The target is an HPt domain-containing protein from Persicobacter, and the chain shown may be only one domain of it. HPt domains are best known for relaying phosphoryl groups in bacterial signalling.

Target sequence: MIEKNTVRMIQPHSTITAPIQPNHFNIHLKLDRFCEEDLSLKKELTHLYRKSFIDFQMSFGNFLANKDYEAFRFLNHKLYSSFELLELHELKKTMSEAMEWFKDGNFDPAVQKELCQRVEKMCRQIIYELDQISQ

The site is a surface made mostly of helices, with a short loop running through it. The helices supply greasy side chains (Phe34, Leu41, Leu45, Leu48, Leu79 and Leu85), and among them sit the acid Glu44 and the small polar residues Ser40, Ser81 and Ser82. The loop, Glu36 to Asp38, is entirely acidic. A binder therefore meets two kinds of chemistry here: oily patches and negative charge.

The binder is a nanobody, numbered sequentially along the chain shown. It is the first parent sequence, and each mutant below is compared with the parent sequence of the moment.

Starting binder sequence: QVQLQESGGGLVQSGGSLRLSCAASRNISSFKRVGWYRQAPGNQRELVASISSDGSTIYVDSVKGRFTISRDIAENTVYLQMNSLNPEDTAVYYCKGVEIRGLDVRPYWGKGTQVTVSS

Modelled complex:
């Protein structure tokens, strides 16, 4: 379950990091379904989501590290429609698990680390898929 | 909560004109984009024309030069002027609004208005 052997250094593709799946989340299909041939809208939403998931990845780690439940709740609420439009079920489940981590009040560091690693991995994949659309 | 209502459909002879209206229940300028789509029986729904909040427009090739999308902010309405109609334009026409508020992206659809072009 824990991804302890993930390499922390940035390297060219095909070396030591876990492989990026080209379409694990199928972001392009979700945007196509919503935008329905409006390519200008698709470009705009692609840019919006790319920026937002970069910001989300950083904010999530900071809020858990600082035990900032109110900021976490606001972040989760702010992104809810994005999770729905892009059908990001794994990420929604992770946010629910983080909510439980805050609410039980034990702040187990092993759980915190696992949640942060999971969010980082998913966000890297989402951002990669958005970058492929932007080509 | 937000409602879009189309009007102006009907029966028209080939070569004729119709003007469709999409009236919004609140300020139309809150939509980042308003578009017209159409669906003929047995076909997928397709884009016809779209207008952005900055006034820029998109038309599909099959309607360029014949259709004009416009908006009237004071009337909270988006229009589709359809000229030189032919039987291939027969479809139910739907208005779609897209609201973008921060990261909250929401679509709103009207119920559609029938356009029938006779030969």
């Amino acid at each position: 379950m824990i991804e302890k052997n993930t390499v922390r250094m940035i390297q060219p593709h095909s070396t030591i990091t876990a492989p990026i799946q080209p379409n694990h989340f199928n972001i392009h299909l979700k945007l196509d379904r919503f935008c329905e041939e409006d390519l200008s809208l698709k470009k705009e939403l692609t840019h919006l989501y790319r920026k937002s998931f970069i910001d989300f990845q950083m904010s999530f780690g900071n809020f858990l590290a600082n035990k900032d439940y109110e900021a976490f709740r606001f972040l989760n609420h702010k992104l809810y429609s994005s999770f729905e439009l892009l059908e990001l079920h794994e990420l929604k489940k992770t946010m629910s698990e983080a909510m439980e981590w805050f609410k039980d009040g034990n702040f187990d560091p092993a759980v915190q680390k696992e949640l942060c690693q999971r969010v980082e991995k998913m966000c890297r994949q989402i951002i990669y898929e958005l970058d492929q659309i932007s080509q | 909560q937000v409602q879009l209502q189309e009007s102006g459909g009907g029966l028209v002879q080939s070569g004729g004109s119709l003007r469709l209206s999409c009236a919004a229940s609140r300020n139309i300028s809150s939509f980042k984009r308003v578009g017209w789509y159409r669906q003929a029986p047995g076909n997928q729904r397709e884009l016809v024309a779209s207008i952005s909040s900055d006034g820029s427009t998109i038309y599909v090739d099959s309607v360029k030069g014949r259709f004009t999308i416009s908006r009237d902010i004071a009337e909270n309405t988006v229009y589709l002027q359809m000229n030189s109609l032919n039987p291939e334009d027969t479809a139910v026409y739907y208005c779609k609004g897209v609201e973008i508020r921060g990261l909250d992206v929401r679509p709103y659809w009207g119920k559609g208005t029938q356009v029938t072009v006779s030969s």

All structures and binding effects described here are computed predictions; none has been measured at the bench.

The first mutant carries p.Ile100Arg, in CDR3, and its predicted effect is negative. In the parent sequence, Ile100 only grazes the target's Leu45 and Leu48. Arg100 packs against Leu48, yet the neighbourhood loses other contacts: the backbone of the binder's Leu103 no longer hydrogen-bonds to Ser82, and Val105 no longer packs on Leu85. A likely reason is that a charged side chain gains little from a leucine surface. The parent sequence stays as it is.

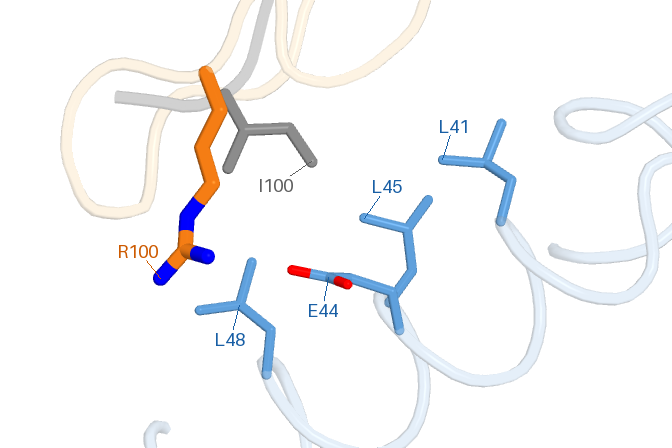
Close-up of p.Ile100Arg, with the old side chain in gray, the new one in orange and the target's Leu41, Glu44, Leu45 and Leu48 in blue. The close-ups each come from a single predicted structure, whose polar contacts are dashed; the description keeps to bonds found in a majority of the models.

Next comes p.Gly102Phe, also in CDR3, and the modelled interface is essentially unchanged. Gly102 sits at the margin, just reaching Leu48; Phe102 just reaches Lys78 instead, while the neighbouring Leu103 gives up its packing on Lys78. The large aromatic ring probably adds little because it finds no substantial surface to cover. The substitution is not kept.

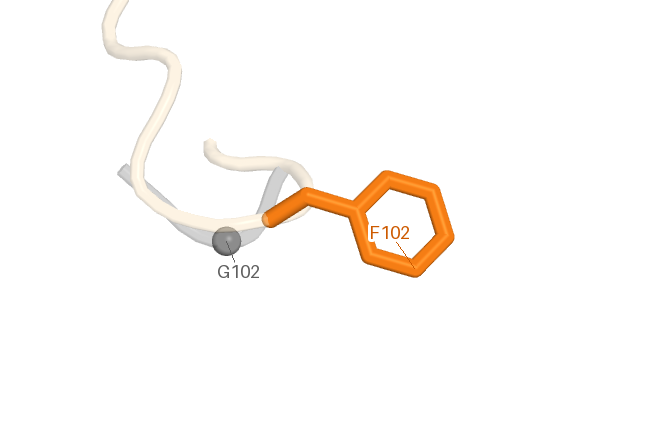
Close-up of p.Gly102Phe, with no target residue close enough to be drawn.

In CDR1, p.Lys32Arg is expected to help, and it becomes part of the parent sequence. The listed contacts do not show why: Lys32 packs on the target's Glu44 and forms a salt bridge with it, and Arg32 does exactly the same. Arginine's broader charged group may suit the acid better, but that is only an inference.

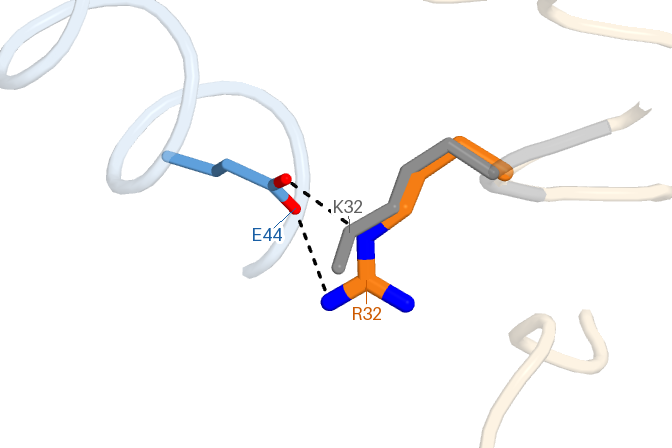
Close-up of p.Lys32Arg beside the target's Glu44.

A double mutant then combines p.Arg33Gln in CDR1 with p.Pro107Ala in CDR3, and the modelled interface deteriorates. Arg33 packs on Asp38 and Leu41 and makes a salt bridge with Asp38; Gln33 keeps only a hydrogen bond to Asp38. At the other position, Ala107 still packs on Phe34, as Pro107 does. Further away, the binder's Tyr37, Arg45 and Ser50 lose their polar contacts with Cys35, Glu36 and Asp38 respectively. Replacing a charged side chain with a neutral one beside an acid plausibly contributes, but the pair was modelled together, so the blame cannot be assigned. Neither substitution is retained.

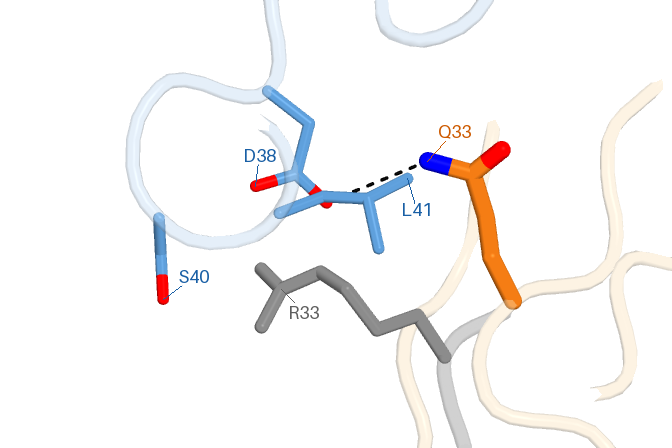
Close-up of p.Arg33Gln, with the target's Asp38, Ser40 and Leu41.

The mutant p.Val98Arg, in CDR3, is expected to hurt badly. Val98 packs on Phe34 and Leu41, a wholly hydrophobic pairing. With Arg98 the model no longer settles on a reliable arrangement, so there are no new contacts to interpret. The probable cause is a long, charged side chain placed where a compact, oily one had been. Val98 remains.

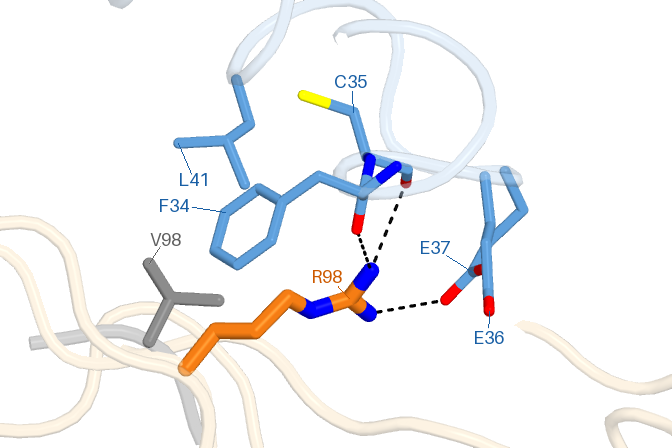
Close-up of p.Val98Arg, with the target's Phe34, Cys35, Glu36, Glu37 and Leu41.

Two more CDR3 substitutions are made together, p.Leu103Ser and p.Val105Trp, and the predicted effect is strongly negative. Leu103 packs on Leu48, Ser52, Lys78 and Leu79 while its backbone hydrogen-bonds to Ser81 and Ser82; Val105 packs on Phe34, Leu45 and Leu85. In the double mutant, neither new residue can be placed with confidence. Serine is too small and polar to replace leucine's hydrophobic contact, and tryptophan is much bulkier than valine, so either change could be responsible. The parent sequence is unchanged.

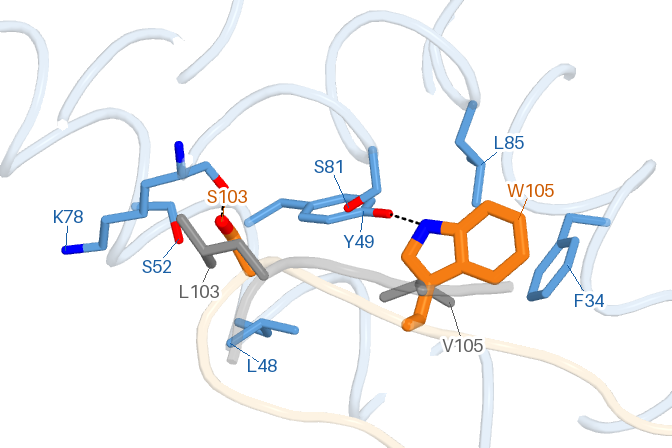
Close-up of p.Leu103Ser and p.Val105Trp, with the target's Phe34, Leu48, Tyr49, Ser52, Lys78, Ser81 and Leu85.

The following mutant pairs p.Ile58Gln in CDR2 with p.Pro107Ala in CDR3. Here the modelled interface improves, and both substitutions enter the parent sequence. Ile58 packs on Ser40, whereas Gln58 hydrogen-bonds to Asp38. Ala107 keeps the packing on Phe34 that Pro107 had. Elsewhere, Arg33 gains packing on Ser40 and a salt bridge with Glu44, and Ile100 now packs on Leu45, while Ser50 loses its hydrogen bond to Asp38. A polar side chain near Asp38 is a reasonable explanation for some of the gain, though the share owed to each substitution remains unknown.

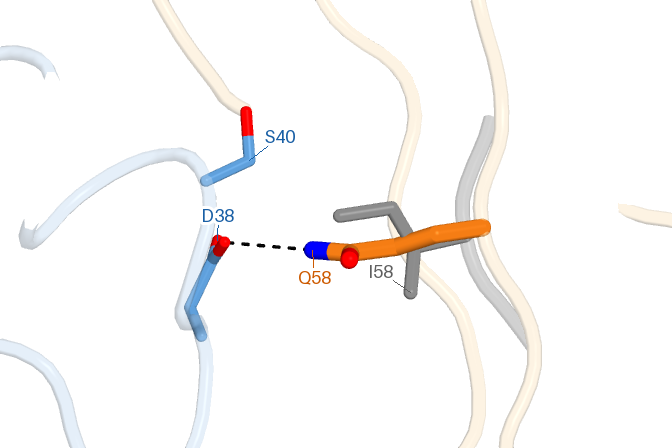
Close-up of p.Ile58Gln, with the target's Asp38 and Ser40.

Back in CDR1, p.Arg33Tyr has a positive predicted effect and is carried forward. Arg33 has salt bridges with Asp38 and Glu44, a hydrogen bond to Ser40, and packing on Ser40 and Leu41. Tyr33 gives up both salt bridges but packs on Ser40, Leu41 and Glu44, and it hydrogen-bonds to Glu44 and to the backbone of Ser40. Around it, Ser50 regains its hydrogen bond to Asp38, and Ile100 now packs on Glu44. Tyrosine's mix of aromatic surface and a polar hydroxyl probably fits this mixed patch better than pure charge does.

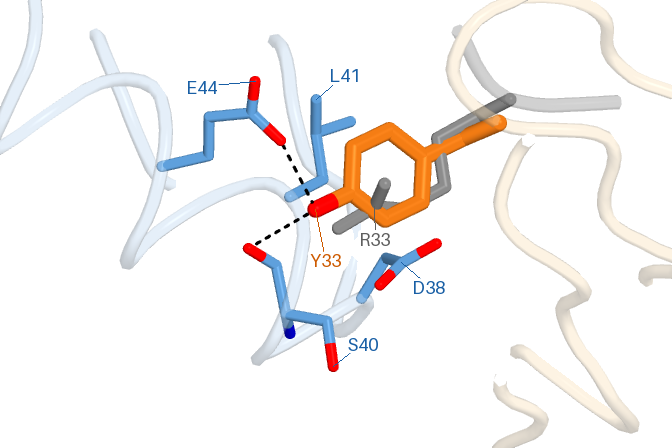
Close-up of p.Arg33Tyr, with the target's Asp38, Ser40, Leu41 and Glu44.

One double mutant joins p.Arg32Lys, which restores the original CDR1 residue, to p.Ile100Ser in CDR3; it is predicted to be far worse. Lys32 retains both the packing and the salt bridge with Glu44. Ile100, which packs on Glu44 and Leu45, becomes a serine that only brushes Leu48. Tyr33 also loses its hydrogen bond to Glu44, although Leu103 and Asp104 gain hydrogen bonds to Ser82 and Ser81. Losing the hydrophobic side chain at 100 is the more visible damage, but the two effects are not separated. Arg32 and Ile100 both stay.

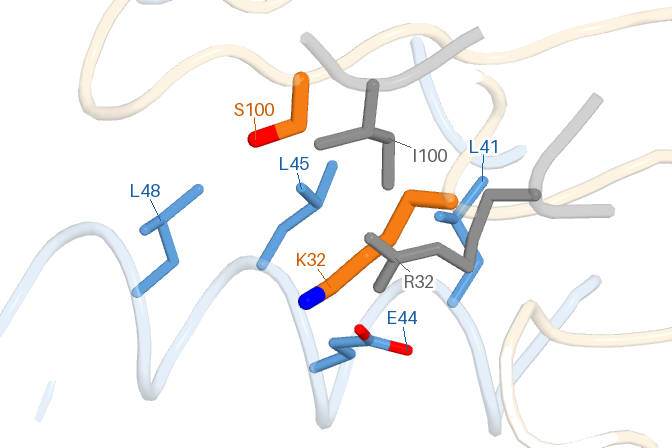
Close-up of p.Ile100Ser and p.Arg32Lys, with the target's Leu41, Glu44, Leu45 and Leu48.

With p.Gly102Ile, in CDR3, the modelled interface deteriorates. Gly102 has only a marginal contact with Leu48, and Ile102 has only a marginal one with Lys78. Meanwhile Leu103 loses its packing on both Leu48 and Lys78, and Tyr37 loses a hydrogen bond to the backbone of Glu36. New hydrogen bonds from Leu103 to Ser82 and from Asp104 to Ser81 evidently do not compensate. The added bulk may disturb Leu103 without earning a useful contact of its own. Gly102 is kept.

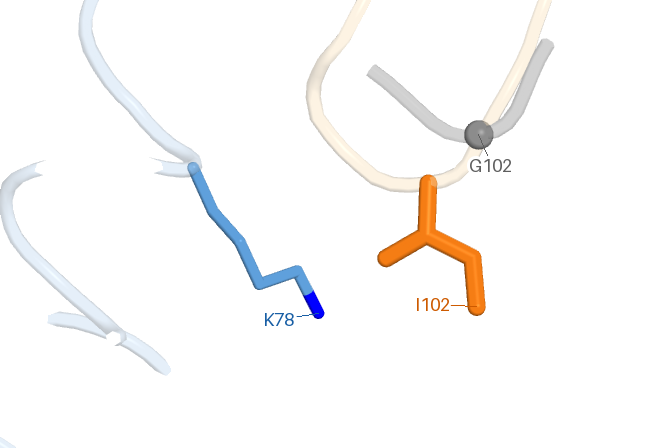
Close-up of p.Gly102Ile, with the target's Lys78.

The pair p.Tyr33Gly in CDR1 and p.Gln58Glu in CDR2 is expected to hurt. Tyr33's packing and hydrogen bonds disappear, since Gly33 makes no lasting contact with the target. Gln58 hydrogen-bonds to Asp38 and to the backbone of Leu39; Glu58 merely skims Ser40. Arg32 shifts its attention to Asp38, Ser40 and Leu41, giving up its packing on Glu44, and Ser50 loses its bond to Asp38. Removing a side chain and adding negative charge near an acid are both plausible culprits, and the pair does not tell them apart. The parent sequence keeps Tyr33 and Gln58.

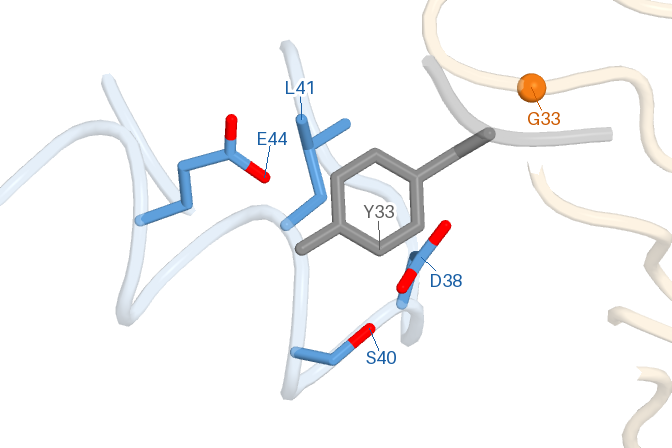
Close-up of p.Tyr33Gly, with the target's Asp38, Ser40, Leu41 and Glu44.

Another double mutant has p.Ser50Lys in CDR2 and p.Ile100Arg in CDR3, and its predicted effect is strongly negative. Ser50 hydrogen-bonds to Asp38, and Ile100 packs on Glu44 and Leu45. Neither replacement settles into a dependable position, so the contacts cannot explain the fall. Arginine at 100 also did poorly alone in the earlier parent sequence, which makes it a suspect, but lysine's part is unresolved. Both substitutions are dropped.

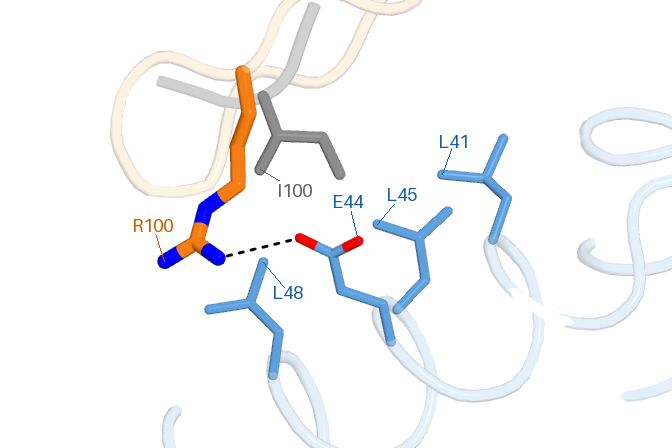
Close-up of p.Ile100Arg, with the target's Leu41, Glu44, Leu45 and Leu48.

The mutant p.Ile100Met leaves the modelled interface about where it was. Met100 packs on Glu44 and Leu45, just as Ile100 does. Both side chains are hydrophobic and of similar size, which probably explains the tie. Ile100 stays.

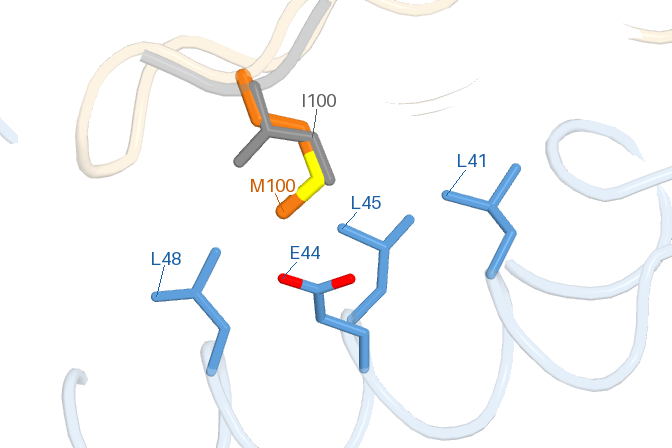
Close-up of p.Ile100Met, with the target's Leu41, Glu44, Leu45 and Leu48.

For p.Ser50Leu, in CDR2, the predicted effect is close to neutral. Ser50's hydrogen bond to Asp38 gives way to packing on the same residue by Leu50. Gln58 loses its hydrogen bond to Asp38, and Leu47 and Val98 lose packing on Asp38 and Phe34. Leucine's larger surface may offset part of this, though the contacts alone do not account for so even a result. Ser50 is retained.

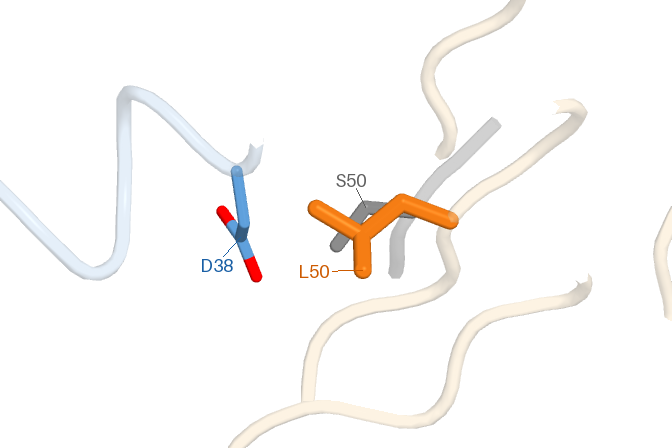
Close-up of p.Ser50Leu, with the target's Asp38.

In CDR3, p.Asp104Tyr also makes no clear predicted difference. Asp104 and Tyr104 both just touch Ser81. The backbone of Val105 gains a hydrogen bond to Ser81, while Ile100 loses its packing on Glu44. A side chain this marginal probably has little influence whatever its chemistry. Asp104 stays.

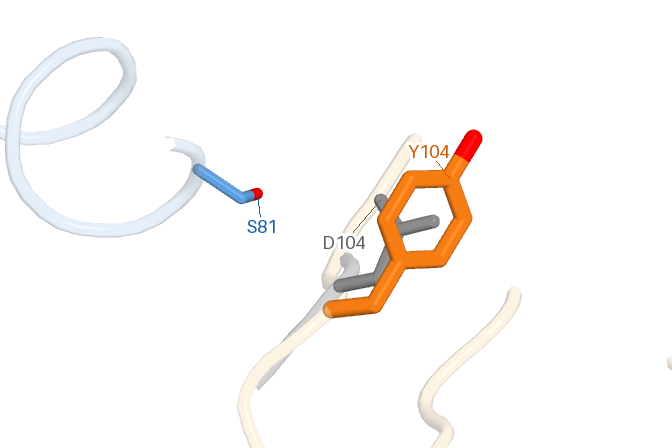
Close-up of p.Asp104Tyr, with the target's Ser81.

The best design overall is thus the parent sequence carrying p.Lys32Arg, p.Ile58Gln, p.Pro107Ala and p.Arg33Tyr, and it is predicted to be far better than the starting binder.

Final binder sequence: QVQLQESGGGLVQSGGSLRLSCAASRNISSFRYVGWYRQAPGNQRELVASISSDGSTQYVDSVKGRFTISRDIAENTVYLQMNSLNPEDTAVYYCKGVEIRGLDVRAYWGKGTQVTVSS

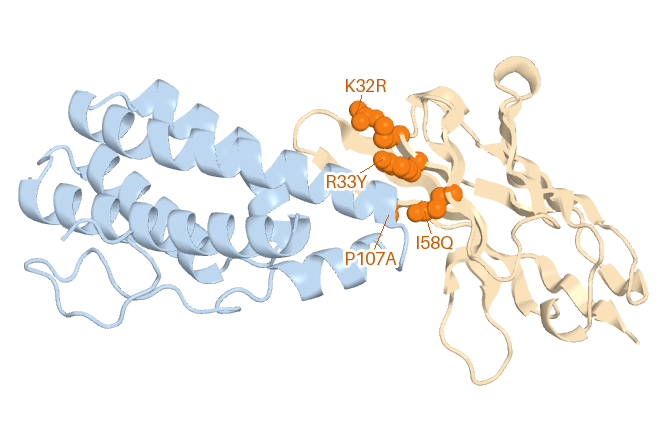
The whole final complex, with the target in pale blue, the binder in pale orange and the side chains that differ from the start shown as orange spheres.

What the predictions favor is a binder that matches both chemistries of this site. Toward the helices, CDR3 supplies the hydrophobic core. Val98 sits on Phe34 and Leu41, and arginine there is strongly disfavored. Position 100 wants a hydrophobic side chain, isoleucine or methionine, near Leu45; arginine is worse, and serine fares badly in a pair. Leu103 and Val105 fill the surface from Phe34 to Leu85, and changing them together is very costly, though which matters more is unknown.

Toward the acids, position 32 favors arginine over lysine against Glu44, and position 33 favors tyrosine over arginine. Glutamine and glycine at 33 appear only in losing pairs. Glutamine at 58, facing Asp38, and alanine at 107, on Phe34, come as a favorable pair whose credit cannot be divided. Position 50 tolerates serine or leucine; lysine is doubtful. Tyr37, Arg45, Leu47 and Trp109 in the framework also contact the acidic loop, but were never varied.

The main things to avoid are charge in the oily CDR3 contacts and bulk at Gly102, where phenylalanine brings nothing and isoleucine hurts. Position 104 seems to matter little, at least between aspartate and tyrosine.